Biochemist: The target is the VapC45 PIN-like domain-containing protein from Hyphomicrobiales: MILIGDEHLSPKIIRAVCEVALRKGWRLDKVTGSDLCSREDEDWIEAFAGAGGNAILSADRAMLRRPTLMKKISDLKLIGIYLPSEWAEARRQYQAAHILYWWPKIEQTIETSAPGSAWIVPKGFNSGELRLYIDKQMPAPTKAAVK

The starting design is an 89-residue minibinder: DEDLFNEDDDDDADFAELLRRLRRGELRDRLRSRANRRRAHRRFVRRARRRGPYRAVLGLVLLFALIFADDDDDEISPDEFERALDRAA

A model of the two together, with the target as the first chain:
Amino acid sequence: MILIGDEHLSPKIIRAVCEVALRKGWRLDKVTGSDLCSREDEDWIEAFAGAGGNAILSADRAMLRRPTLMKKISDLKLIGIYLPSEWAEARRQYQAAHILYWWPKIEQTIETSAPGSAWIVPKGFNSGELRLYIDKQMPAPTKAAVK
Amino acid sequence: DEDLFNEDDDDDADFAELLRRLRRGELRDRLRSRANRRRAHRRFVRRARRRGPYRAVLGLVLLFALIFADDDDDEISPDEFERALDRAA
């Protein structure tokens, strides 16, 4: 599995996951400090999918409010993992603790979910599961995408 | 939910104990090796269900700090930590 953390996730958090939690054979890249960091969301996401990427990890709550972007991520068969709002704005060390706590379940969700699905990491440190994100806003239909 | 678990004093003792161990360098020495850091991560995740979020939040914050040797940024504020516990609950 090839994952990428968006620019809202500190490179230190990405490195911590790689050091202590990421399973063998998986790769976690970062947008920050890569050739993707100067691109709009639609562009770097498309480039990541075209390079064989499988999943996005994001602290950008604004993505969930952009239905056309969310549909594009889904159409590209990417799995989206999104932080809950309570942790997306947390200081880095506490956000890192939340991500590290949930990381085994994040990996399990990526392994077992349908490509193109979106998931929200739970707020609490419990024994629960990630929650399937159901887009309550539908993007405006296009003639080419009438389904 | 019917059981009255009052672990607040124990949670406070665990916080102070972990801070004392960090200050003495004991956690840093134990967590030098990557294998030990990965073992500590798995242990903190497994224990959160039994002891609530206190020990997991604290241990994972300390593990994160130790990976980068950013100890001069001692930002374990009691107020911020209490807010993190509320989020984790």

How does it sit?

Structural biologist: Mostly on its third and fourth helices. Binder R34, R37 and R38 gather around target E19, while H41, L60 and F64 cover a largely nonpolar stretch including target A16, V20, A96, L100 and Y101. The binder's acidic tail region reaches target R91 and Y94. Every structure and binding effect here comes from prediction, not measurement.

Biochemist: What does H41Y/D74E/A84Y do?

Structural biologist: H41 lies against target V20, A21, L100 and P104, D74 has no lasting contact, and A84 touches target Y94. Predicted binding is improved, and this becomes the working design. Y41 keeps histidine's hydrogen bond to the target's L100 backbone. The longer E74 reaches target R91 for a salt bridge, and Y84 spreads over target W87, A90 and Y94, hydrogen-bonding to the R91 backbone. Both charge pairing and added burial could contribute.

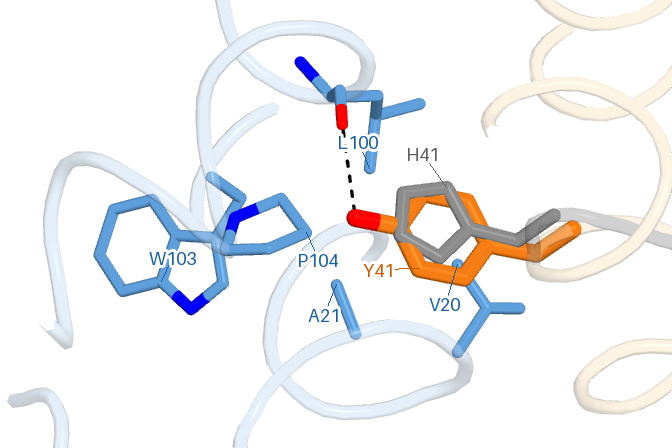
H41Y, with the old side chain gray, the new one orange, and target residues including V20, A21 and L100 blue. In every panel, a dashed line is a polar contact in that particular model; only those that persist from model to model count as bonds in the text.

Biochemist: And R49Y/D71H/E75D?

Structural biologist: R49 rests against target Y101 and K105, D71 pairs with target K12, and E75 grazes target Q93. Predicted binding is essentially unchanged, so the edits are left out. Y49 moves to target N126 and S127, H71 lets go, and D75 pairs with target R91. One salt bridge may simply replace another.

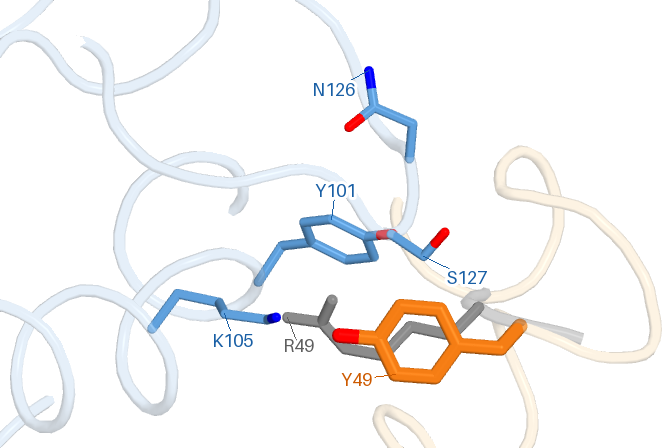
R49Y with target Y101, K105, N126 and S127.

Biochemist: What about R34P/Y84A?

Structural biologist: R34 hydrogen-bonds to the target backbone at C18 and E19, and Y84 covers the patch by target W87. The mutant comes out about level in the prediction and isn't adopted. P34 makes no lasting contact, and A84 retains only target Y94. Apparently neither large side chain is essential, which cautions against crediting Y84 for the earlier gain.

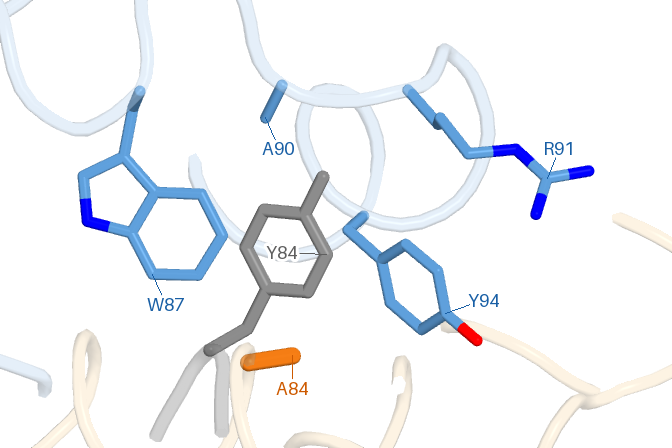
Y84A with target W87, A90, R91 and Y94.

Biochemist: How does V45I/A48W/F81Y fare?

Structural biologist: V45 skims target L100 and Y101, A48 touches Y101, and F81 leans on target Y94. The edits are expected to hurt badly. I45 and W48 both meet Y101, but Y81 hardly reaches Y94, and binder E80 loses its hydrogen bond there. Added bulk beside Y101 may disturb the fit farther along.

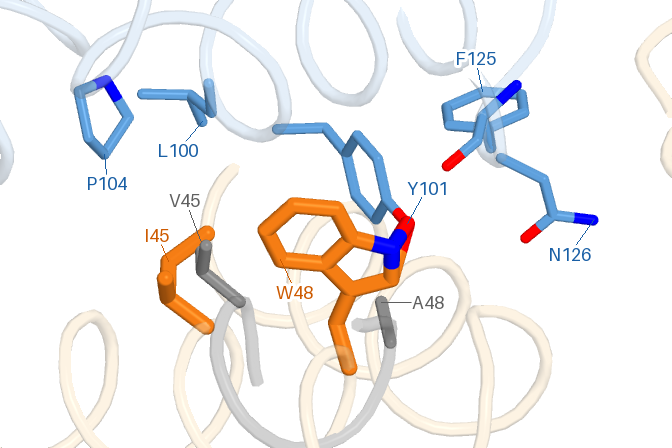
V45I and A48W with target L100, Y101 and P104.

Biochemist: What happens with L63K/D71N/A89I?

Structural biologist: L63 and A89 only brush target V20 and K123, respectively, and D71 has its salt bridge to target K12. Predicted binding is sharply reduced. The binder shifts, K63 and I89 find no steady partner, and neutral N71 just grazes K12. Losing that bridge was tolerated earlier, so a charge at the previously nonpolar position 63 is another suspect.

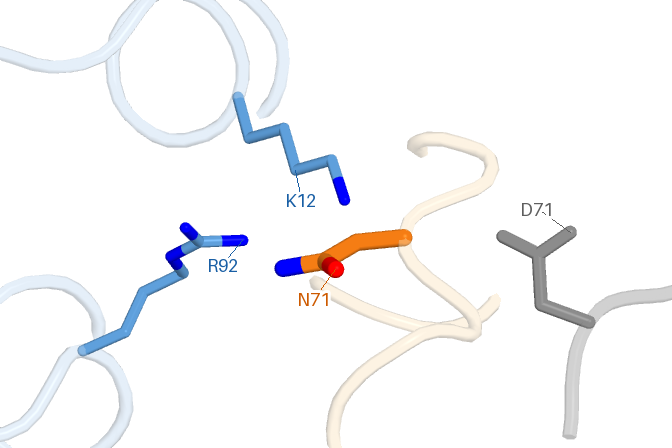
D71N with target K12 and R92, the old binder overlaid on the new pose.

Biochemist: And R49L/L60W/S77V?

Structural biologist: R49 lies by target Y101 and K105, L60 nestles among target A97, L100 and Y101, and S77 skims target Y94. This falls far behind in the prediction, with no reliable placement for the binder. There are no new contacts to trust, but tryptophan may be too large for the leucine's site.

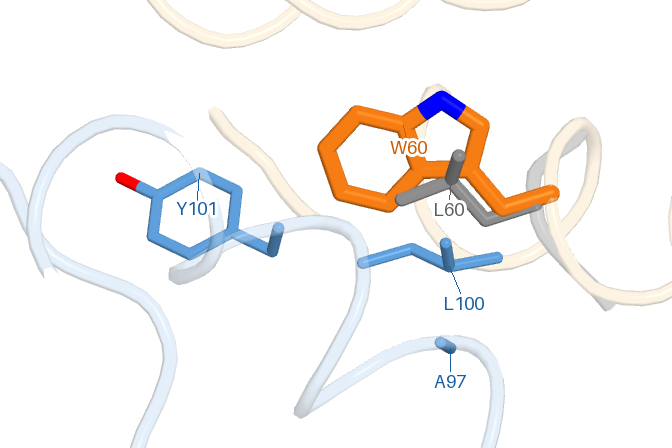
L60W with target A97, L100 and Y101.

Biochemist: What comes of P53V/F68G/S77H?

Structural biologist: P53 touches target F125, F68 lies against target K12 and R15, and S77 is at the edge of target Y94. The mutant is predicted to diminish binding. V53 and H77 keep similar contacts, but G68 scarcely reaches either partner. Removing a ring that covers the nonpolar stems of lysine and arginine is a plausible cost.

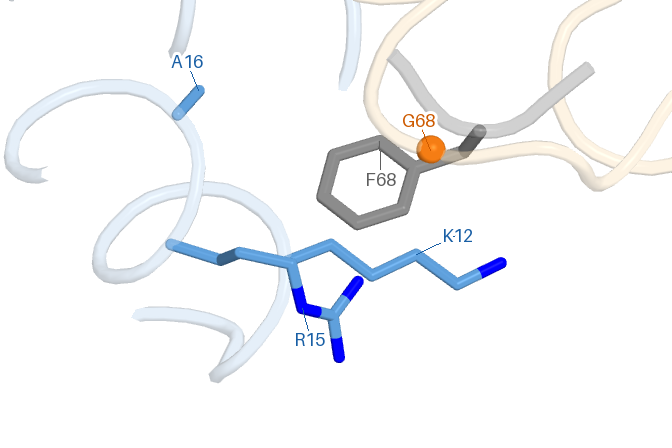
F68G with target K12, R15 and A16.

Biochemist: How about A48N/V61W/F81L?

Structural biologist: A48 meets target Y101, V61 meets target Q93 and Y94, and F81 also meets Y94. Predicted binding is reduced. Yet the contacts persist, and N48 and W61 add hydrogen bonds to Y101 and Q93, respectively. Such bonds may merely replace ones to water, while the larger side chains crowd the helices.

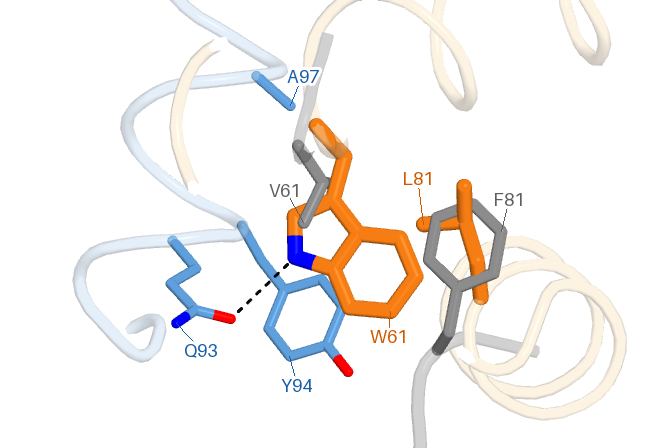
V61W and F81L with target Q93, Y94 and A97.

Biochemist: What does R38K/Y41R do?

Structural biologist: R38 touches target V20 and hydrogen-bonds to the target's E19 and L22 backbone. Y41 sits against target V20, A21 and L100. The pair is predicted to diminish binding greatly. K38 stays by V20 but loses the hydrogen bonds, which arginine's broad tip is better shaped to make. R41 keeps the L100 backbone bond but brings charge into a nonpolar site. Either could be responsible.

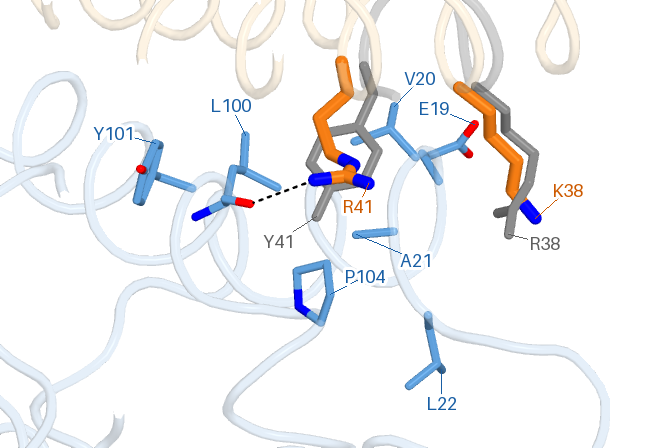
Y41R and R38K with target E19, V20, A21, L22 and L100.

Biochemist: And R37I/F64V/A88L?

Structural biologist: R37 forms a salt bridge with target E19. F64 spans target K12, I13, A16, R92, Q93 and A96, and A88 lies by target W87, G124 and F125. Predicted binding holds about steady, and the working design stays. V64 keeps just Q93 and A96, while I37 meets target V20 and L88 covers target K123 to F125. New nonpolar contacts may offset the losses.

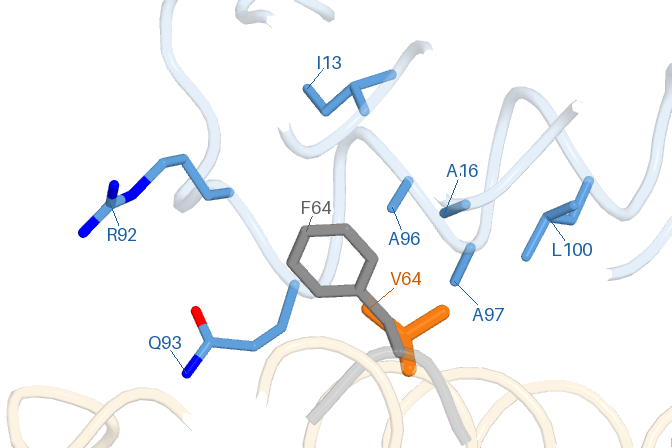
F64V with target I13, A16, R92, Q93 and A96.

Biochemist: Where does R34P/A48L/V61I land?

Structural biologist: R34 bonds to the target's C18 and E19 backbone, A48 touches target Y101, and V61 touches target Q93 and Y94. It comes out behind in the prediction. P34 only grazes E19, L48 loses Y101, and I61 adds target A97. Since R34P was tolerated in another mutant, the enlargements at 48 and 61 look more suspect.

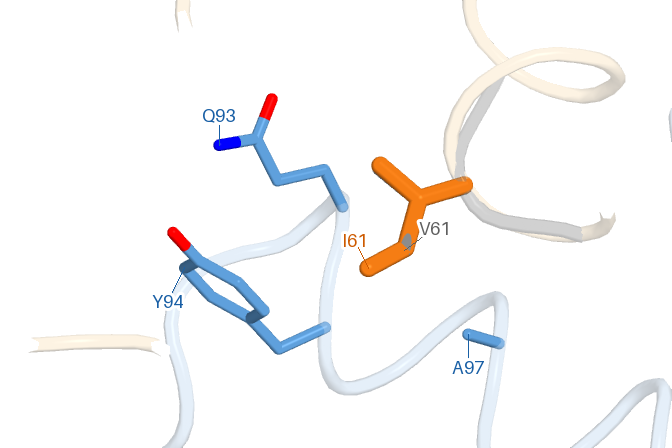
V61I with target Q93, Y94 and A97.

Biochemist: What about R38L/L60E?

Structural biologist: R38 holds the target backbone around V20, and L60 fills the site by target A97, L100 and Y101. Predicted binding is severely reduced, and no dependable arrangement emerges. Leucine's side chain cannot hydrogen-bond, and burying glutamate among nonpolar residues is costly, so either edit could plausibly do it.

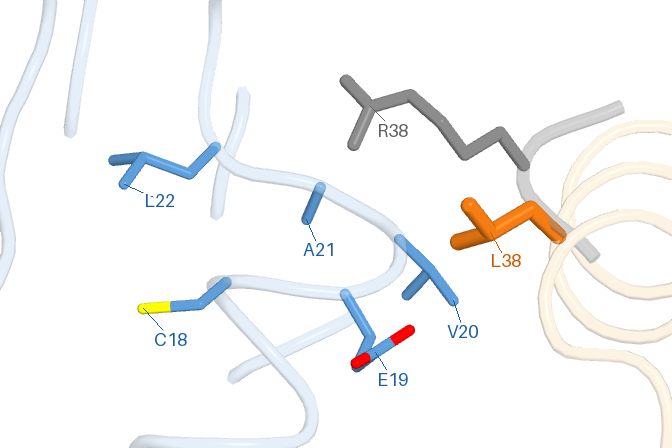
R38L with target C18 through L22, the mutant overlaid on the earlier pose.

Biochemist: How does R38N/F64M/A89P do?

Structural biologist: R38 bonds to the target's E19 and L22 backbone, F64 bridges the helices carrying target A16 and A96, and A89 brushes target K123. These edits are expected to hurt a great deal. The shorter N38 bonds to the V20 and A21 backbone instead, M64 settles on target A16, A96 and L100, and P89 meets K123. Valine was tolerated at 64, so I lean toward the lost arginine, without excluding the others.

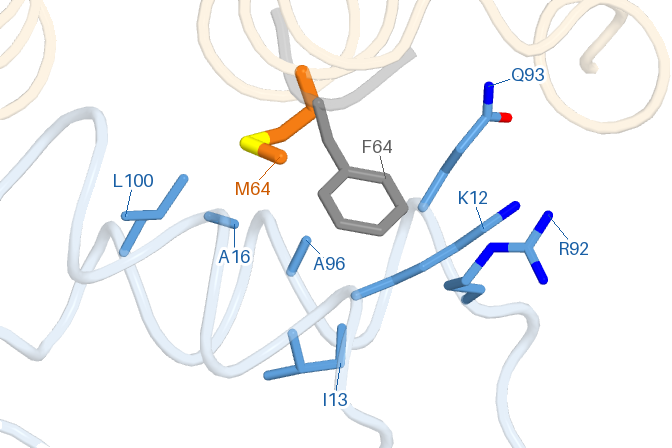
F64M with target K12, A16, Q93, A96 and L100.

Biochemist: And V45M/L85P?

Structural biologist: V45 only skims target L100 and Y101, and L85 touches target F125. The pair is predicted to boost binding, and both edits join the working design. M45 reaches target Y101 and P104, while P85 lies against target E86 and W87. Flexible methionine may fill a gap that branched side chains fit poorly, and proline may steady the loop. Their shares can't be separated.

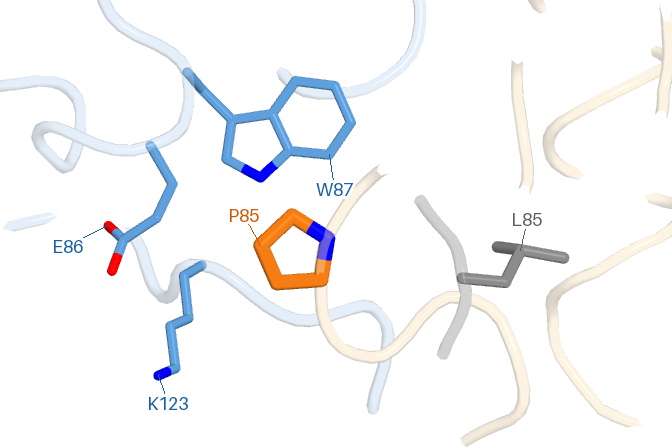
L85P with target E86, W87 and K123, the old binder overlaid on the new pose.

Biochemist: What happens with Y41S/E80P?

Structural biologist: Y41 covers target V20, A21 and L100. E80 has a salt bridge to target R91 and a hydrogen bond to target Y94. The mutant trails far behind in the prediction. The binder moves, S41 keeps only V20, and P80 disengages. Two separate anchors are probably weakened together, and proline may also disrupt the binder's fifth helix.

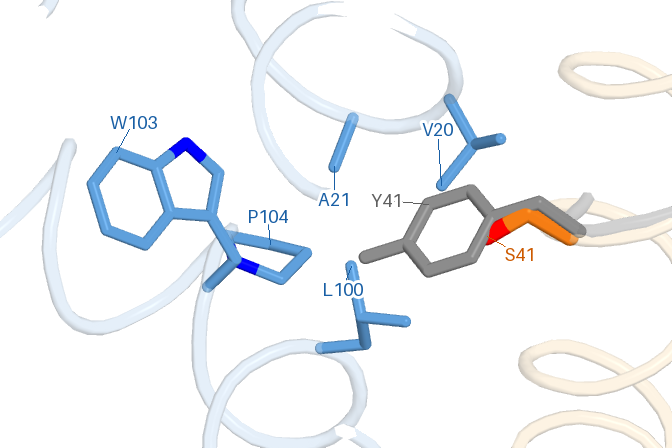
Y41S with target V20, A21, L100 and P104.

Biochemist: What about V61A/I76V?

Structural biologist: V61 now touches target Q93, Y94 and A97, and I76 grazes Y94. Predicted binding is practically unchanged, so neither edit is kept. A61 makes only light contact with Q93 and A97, while V76 meets Q93. Position 61 seems to accept shrinking more readily than growth, though V76 may compensate.

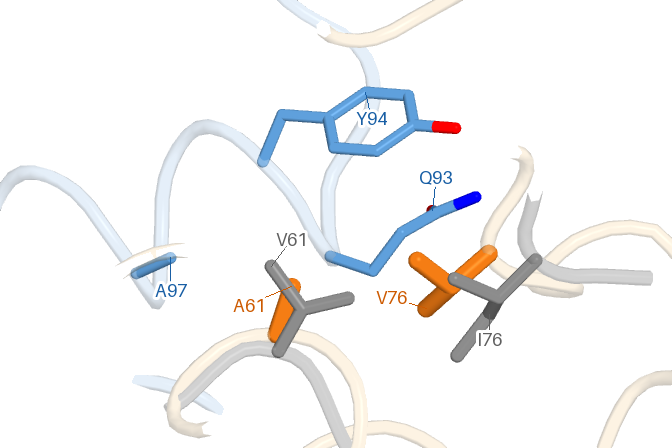
V61A and I76V with target Q93, Y94 and A97.

Biochemist: And R37L/R38K/Y41W?

Structural biologist: R37 pairs with target E19, R38 now just rests on target V20, and Y41 occupies its site by target L100. Predicted binding is greatly reduced. L37 trades the salt bridge for V20, K38 stays on V20, and W41 keeps tyrosine's contacts while adding target P104. The contacts don't explain so large a drop, particularly as R37 proved replaceable earlier.

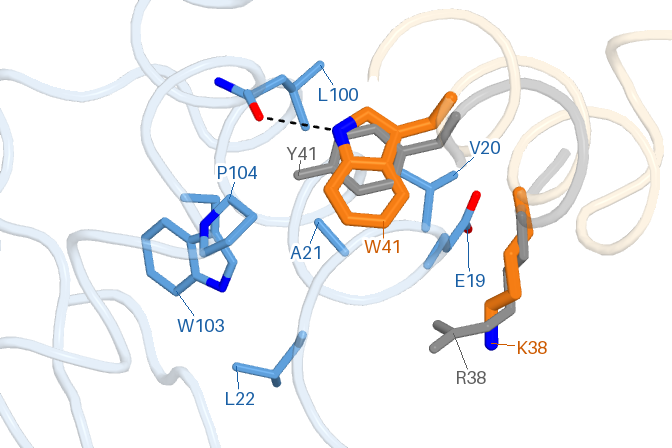
Y41W and R38K with target E19, V20, A21, L100 and P104.

Biochemist: What does A48V/P85V give?

Structural biologist: A48 now only brushes target Y101, and P85 lies against target E86 and W87. The change is expected to hurt. V48 meets Y101 more fully, but V85 has no lasting contact. That fits proline holding the loop against the target, though enlarging 48 could also be the cost.

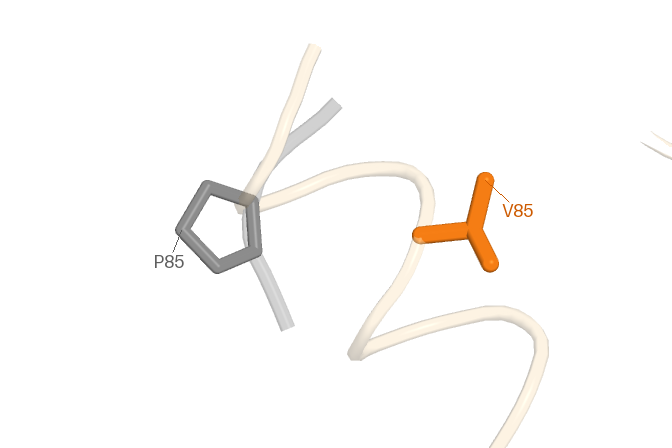
P85V, the old binder overlaid on the new pose, with no target residue near enough to draw.

Biochemist: How about R34L/A48L/L63V?

Structural biologist: R34 bonds to the target's C18 and E19 backbone, A48 skims target Y101, and L63 has no steady target contact. This comes out far behind in the prediction, without a credible docked position. The old contacts hardly account for that. Position 63 might support the binder's own fold, since both mutants altering it fare badly.

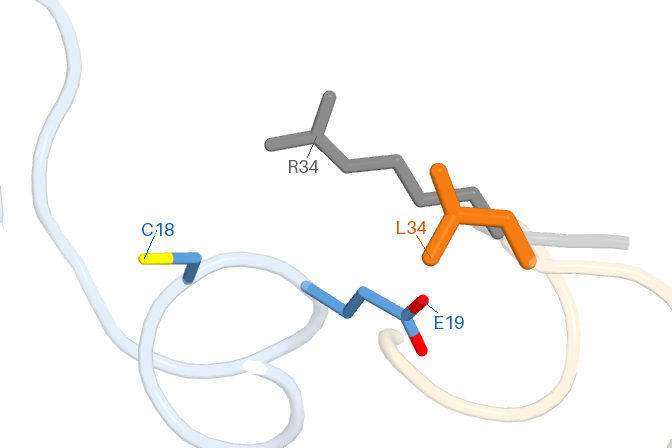
R34L with target C18 and E19.

Biochemist: Which design is best overall?

Structural biologist: The one carrying H41Y/V45M/D74E/A84Y/L85P. It comes out far ahead of the start in the prediction, with a confidently modelled interface: DEDLFNEDDDDDADFAELLRRLRRGELRDRLRSRANRRRAYRRFMRRARRRGPYRAVLGLVLLFALIFADDDDEEISPDEFERYPDRAA

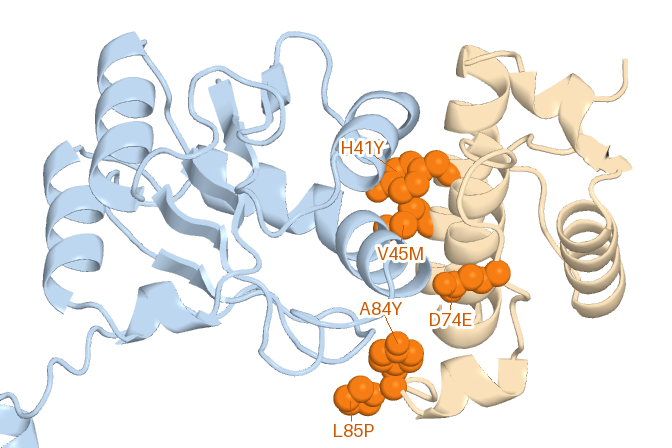
The final complex, with the target pale blue, the binder pale orange, and side chains differing from the start as orange spheres.

Biochemist: So what does this target want from a binder?

Structural biologist: The predictions favor well-fitted nonpolar cover from target V20 across L100 and Y101 to P104: tyrosine at binder 41, methionine at 45 and leucine at 60. They favor arginine at 38 beside target V20, and phenylalanine at 68 over target K12 and R15. F64 makes broad contact, though valine is tolerated in one combination. Around target R91 and Y94, they favor glutamates at 74 and 80 and phenylalanine at 81, with proline at 85 against target W87. R34, R37 and Y84 appear more negotiable.

They disfavor anything larger than alanine at 48 or valine at 61, charge or extra bulk at 41 and 60, and replacing R38 or L63. Because the edits come in groups, each of these preferences remains an inference.